# Side-chain replacements in a minibinder against a glycosyltransferase 2-like protein

The target was a glycosyltransferase 2-like domain-containing protein from Chloroflexota, possibly represented here by a single domain. The site lay in the N-terminal part of the sequence and comprised helices, strands and their connecting loops.

Target sequence: MGEAEAYNLALKQSRGQYILLLDSNNEVTGDIFTPLAKTLADKDIGITGSHGMTTEDLRHFEESATPQVDAIVGSCLAFRRALLRQVGLFDEQYRSSYYMDIDFNFAVRDAGFEVVVTPDLPLSQHAPQPDTSLSDSTRAEQQRLNKRNFYRFLEKWGSREDLLSDIDEDADEDNRDNEEDEDNEAE

Starting 64-residue binder: MEELIEALRELARSPAWEAARRIAPEGLTEPLEIDLPPIRLAIYRNKGLPPGDIIIDLREREEQ

A model of the two together, with the target as the first chain:
Amino acid sequence: MGEAEAYNLALKQSRGQYILLLDSNNEVTGDIFTPLAKTLADKDIGITGSHGMTTEDLRHFEESATPQVDAIVGSCLAFRRALLRQVGLFDEQYRSSYYMDIDFNFAVRDAGFEVVVTPDLPLSQHAPQPDTSLSDSTRAEQQRLNKRNFYRFLEKWGSREDLLSDIDEDADEDNRDNEEDEDNEAE
Amino acid sequence: MEELIEALRELARSPAWEAARRIAPEGLTEPLEIDLPPIRLAIYRNKGLPPGDIIIDLREREEQ
């Protein structure tokens, strides 16, 4: 059974309003419920969590310093359970967790929702230990699985730059040199 | 919404949650439920989930 299948079985058992997927690398040190619920009260937000990434090309994802991101990734990921009726479950063709979470984010964005980091969550994340106990052949197999997931993501979403949180399309349509508009977002 | 926020704060301070947050990352053999009206929290770790990963399912209590 792949990891997506395992998460989907758990999601099918759930019956509540909010779902939080929490990785073993996290230690909860305080009230995580209130800030997550407050973020998800905005109906335009589909997913929140502790870490997010942005991309310009749907191939390279980088950590973001700002809450508005292209994907909520990794160890803490929360959403309203009702979202699943609009978006569906995790794609079970992802056999490992690599890109499985990012794919889910893009299905949510395709449905018209935003994804946003909730800042200052009371989590203490342990650094992943280097995987020094794995043999070279096991590492190579893991890399092969991750590559398969990456290519599946590209197959599904690789041409969907329209889903990214910031495209210059609107500004370019009206005026390419738009120094006056830079003040609208900064104040 | 204010009543929900107060209930969530009470949940976060409860002895049951305090115990669960220490145990759940290390692994659960069975679902763990915390019942704090008007809310209920259920913690799952299904057989196929990666070691230490959990799902937290926050529910409003249905009618009794």

All structures and effects on binding described here were inferred by computation, not observed. Each mutant was built on and compared with the best design so far, termed the reference, and only a superior mutant took its place. The first reference was the starting binder, which could not be placed reliably on the target.

## The binder's first helix, strands and connecting loop

L11F+R59K was inferior by the score. It enlarged a hydrophobic residue in the binder's first helix and exchanged one positive side chain for another in its third strand. The binding mode remained uncertain, so no contact could explain the result.

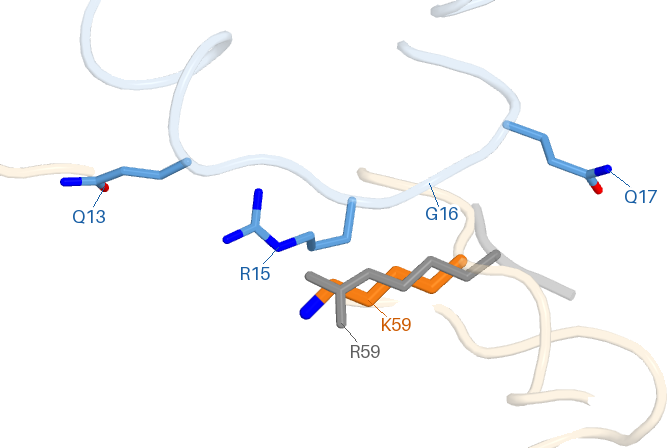
R59K beside target Gln13, Arg15, Gly16 and Gln17, with the old side chain in gray, the new in orange and target residues in blue. The close-ups each come from a single predicted structure, whose polar contacts are dashed; some don't hold up in repeat predictions, and the text doesn't count them.

L8M+L58Q was also inferior. The first helix received a flexible methionine and the third strand a polar glutamine, but without a dependable pose their effects could not be traced.

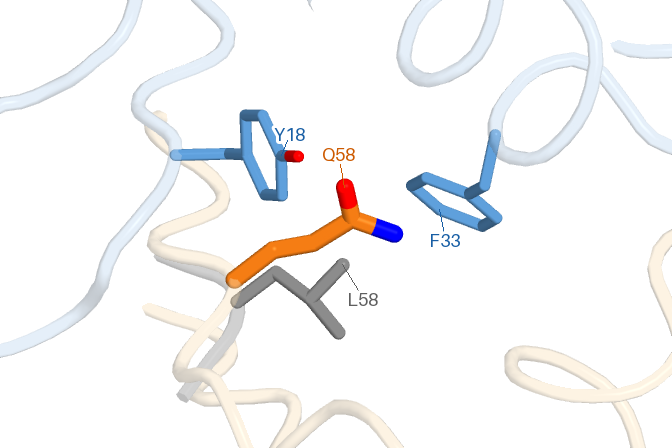
L58Q with target Tyr18 and Phe33.

By the score, I56F was inferior to the reference. An aromatic ring replaced a branched side chain in the third strand, and the binder's position stayed unresolved.

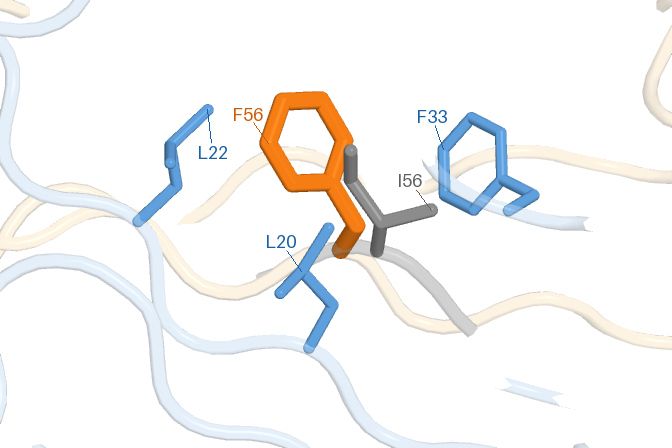
I56F with target Leu20, Leu22 and Phe33.

Y44K likewise proved inferior. It traded a ring in the binder's second strand for a flexible, charged chain, again with no trustworthy contacts to interpret.

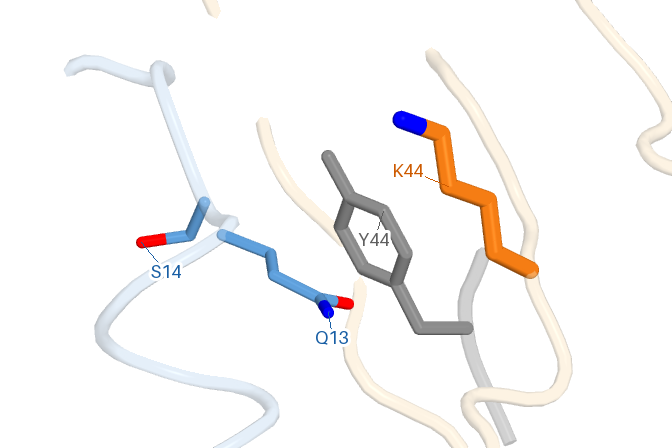
Y44K with target Gln13 and Ser14.

L49Y gave an inferior score. This larger, more polar residue in the loop preceding the third strand left the pose unsettled.

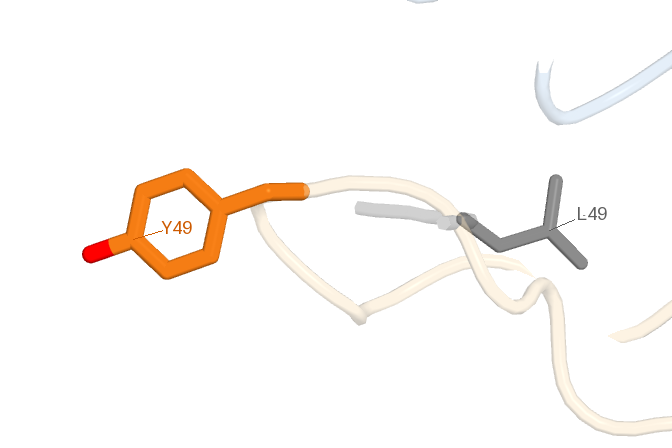
L49Y, with the old binder laid onto the new pose and no target residue near enough to draw.

L58I was far superior by the score and became the reference. The binder now had a credible pose, in which Ile58 formed main-chain hydrogen bonds with target Gln17 and Tyr18 and rested against Phe33. Isoleucine branches at its β-carbon and favors extended backbones more than leucine or glutamine does, so it may have steadied the pairing of binder and target strands.

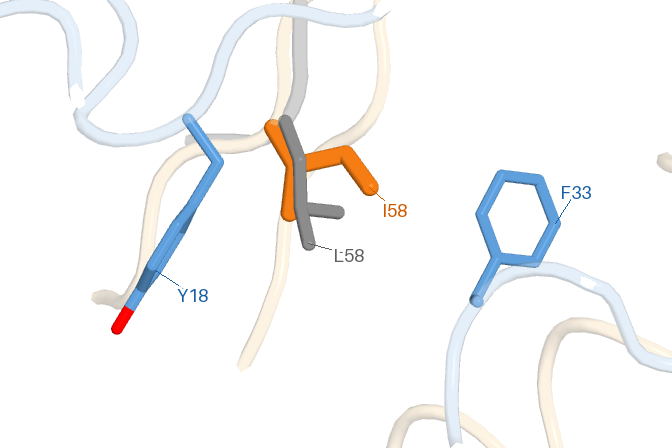
L58I with target Tyr18 and Phe33.

## Helix and loop contacts flanking the strand pair

R9L was inferior by the score. In the first helix, Arg9 had lain near the similarly charged target Lys38, whereas leucine only grazed target Asp31 and Thr34. Elsewhere, binder Asn46 lost its packing against target Ala6, although other contacts formed. Removing an apparent repulsion was not enough, perhaps because leucine found little surface to cover.

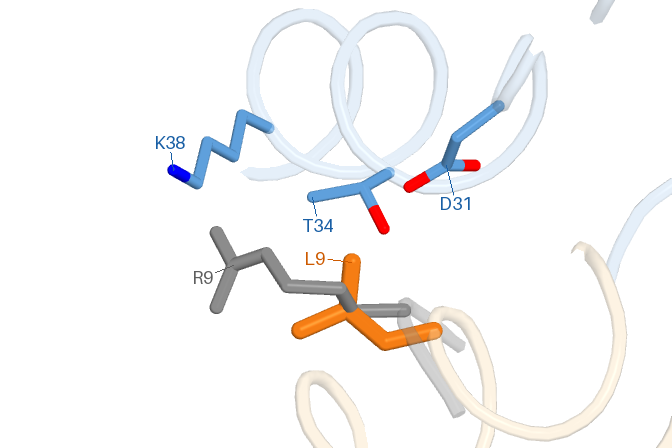
R9L with target Asp31, Thr34 and Lys38.

L49Y, tested on the Ile58 background, was again inferior. Leu49 had packed against target Tyr7, while the tyrosine instead touched and hydrogen-bonded to target Asp131. The new polar contact presumably did not repay the loss of hydrophobic packing.

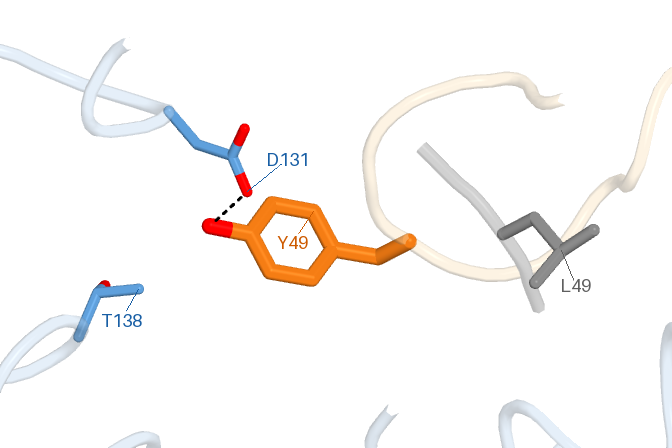
L49Y with target Asp131 and Thr138, the old binder laid onto the new pose.

## The third strand along target Gly16 to Leu20

I56V was superior by the score and was carried forward. Valine kept the main-chain hydrogen bonding to target Leu20 but gave up isoleucine's packing against Leu20 and Phe33. Meanwhile, binder Pro25 reached target Ser24, and binder Pro50 reached target Glu3 and Tyr7. The local contacts did not explain the gain, though the smaller residue may have let the binder settle differently.

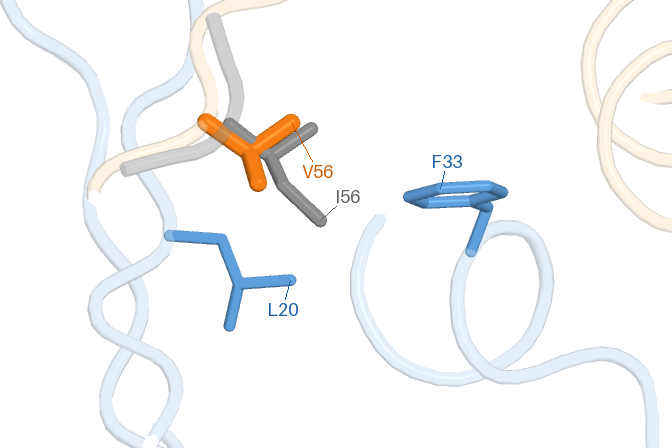
I56V with target Leu20 and Phe33.

R59E produced a superior mutant, which became the reference. Both side chains lay against target Gly16, and binder Asp57 shifted its packing from Gly16 to Ile19. A negative charge may have suited the neighborhood of target Arg15 better than arginine or lysine. However, Glu59 formed no salt bridge, and binder Arg40 now approached Arg15, so this explanation remained tentative.

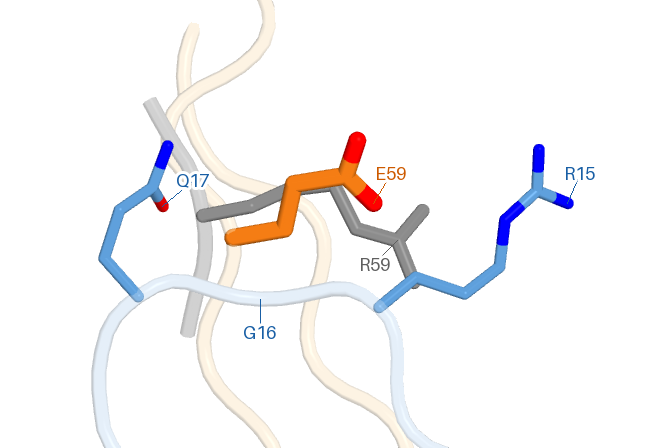
R59E with target Arg15, Gly16 and Gln17.

## The second helix and the loop near target Tyr7 and Ser24

R22M+L49V was inferior by the score. Position 22, in the binder's second helix, made no consistent target contact with either side chain. Val49 retained leucine's contacts with target Ala6 and Tyr7, but binder Asn46 lost its hydrogen bond to the Ala6 backbone. Neither replacement could be blamed individually.

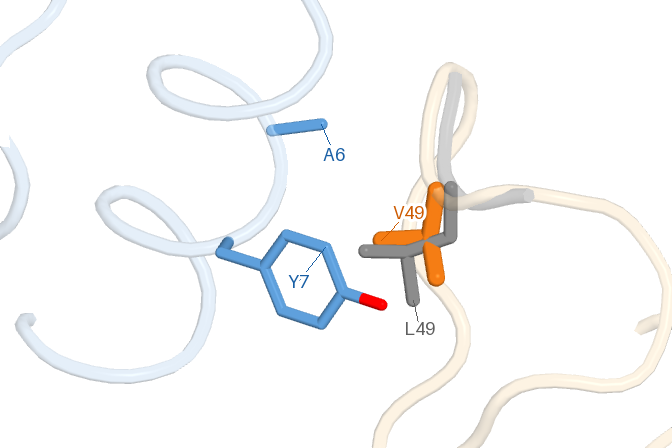
L49V with target Ala6 and Tyr7.

The score placed P25F as inferior. In the second helix, Pro25 had rested on target Ser24, whereas phenylalanine lay against target Asn26, Glu27 and His126. Binder Tyr44 also lost its contacts with target Gln13 and Ser14, suggesting that accommodating the ring disturbed another part of the interface.

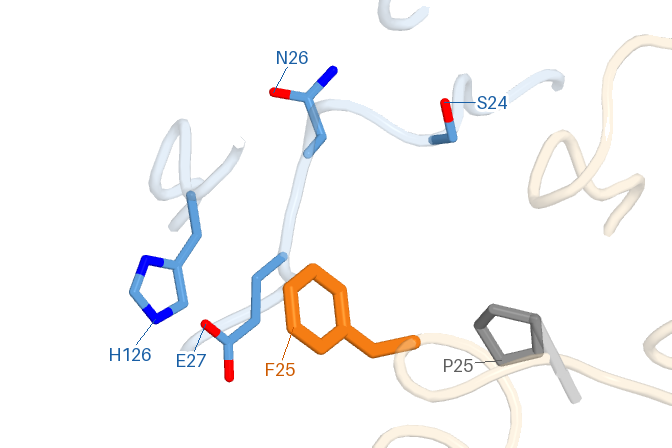
P25F with target Ser24, Asn26, Glu27 and His126, the old binder laid onto the new pose.

G52K was inferior as well. Lysine formed a salt bridge with target Asp101, hydrogen-bonded to Tyr7 and Gly74, and packed among residues including Leu21 and Leu22. In exchange, it lost the main-chain hydrogen bonds that Gly52 had made to target Ser24, and binder Tyr44 let go of target Ser14. Glycine probably allowed a close loop geometry worth more than the added contacts.

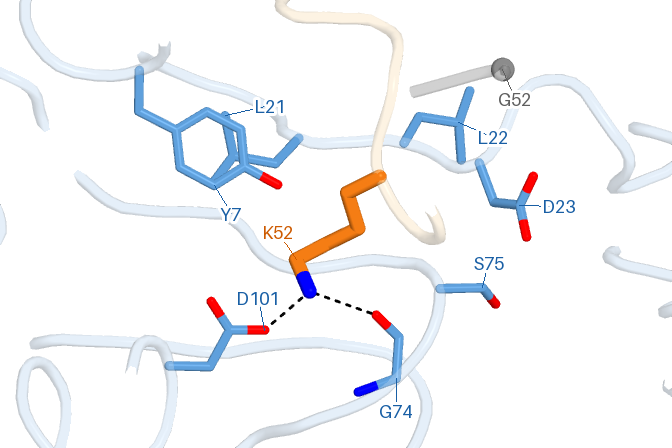
G52K with target Tyr7, Leu21, Leu22, Asp23, Gly74, Ser75 and Asp101, the old binder laid onto the new pose.

## The third strand facing target Tyr7 and Phe33

D53L+V56L was superior by the score, and both replacements were kept. Asp53 had hydrogen-bonded to target Tyr7 but sat near the negative target Asp23. Leu53 removed that like-charge pairing and packed against Tyr7. Leu56 preserved valine's contacts with target Leu20 and also reached Phe33, which binder Leu41 ceased to touch. Either replacement, or both, could have produced the gain.

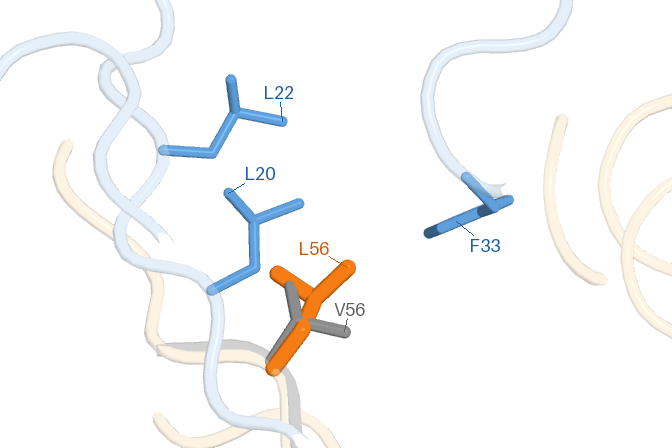
V56L with target Leu20, Leu22 and Phe33.

L56I was far inferior by the score. Isoleucine kept the hydrogen bonding and packing with target Leu20 but lost Phe33. Binder Leu8 and Ile55 also lost their packing against target Thr34 and Tyr7, respectively, although some contacts formed elsewhere. Because the two side chains are isomers, shape probably mattered more than size. Touching Phe33 was not the whole explanation, since valine had earlier surpassed isoleucine without it.

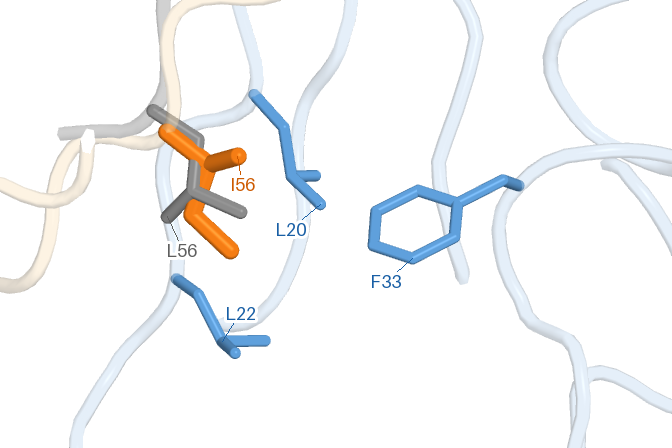
L56I with target Leu20, Leu22 and Phe33.

## The interface as a whole

The best design was the D53L+V56L mutant, which differed from the start by D53L+I56L+L58I+R59E. It was far superior to the starting binder by the score, and its interface was predicted with confidence.

Final sequence: MEELIEALRELARSPAWEAARRIAPEGLTEPLEIDLPPIRLAIYRNKGLPPGLIILDIEEREEQ

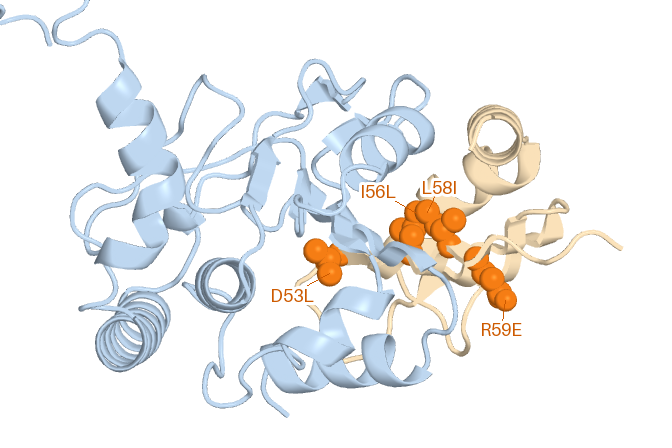
The final complex, with the target in pale blue, the binder in pale orange and side chains that differ from the start as orange spheres.

The predictions favored a binder strand paired with the target's, through main-chain hydrogen bonds from binder positions 52, 54, 56 and 58 to target Ser24, Leu22, Leu20 and Gln17/Tyr18, respectively. Target Phe33 anchored a hydrophobic cluster that included binder Leu8, Leu11, Trp17, Leu56 and Ile58. Target Tyr7 anchored another with binder Leu49, Pro50, Leu53 and Ile55. Binder Tyr44 covered target Ala10, Gln13 and Ser14, and binder Arg21 formed a salt bridge with target Glu27.

Among the binder's side chains, the predictions most strongly preferred isoleucine over leucine at 58 and leucine over isoleucine at 56. They also favored glutamate at 59, glycine at 52, proline at 25 and aliphatic leucine at 49. Leucine at 53 suited its surroundings but was never tested alone. The replacements to avoid, by these predictions, were aromatic rings at 25 or 49, lysine at 52 and leucine in place of Arg9, all of which made new contacts yet lowered the score.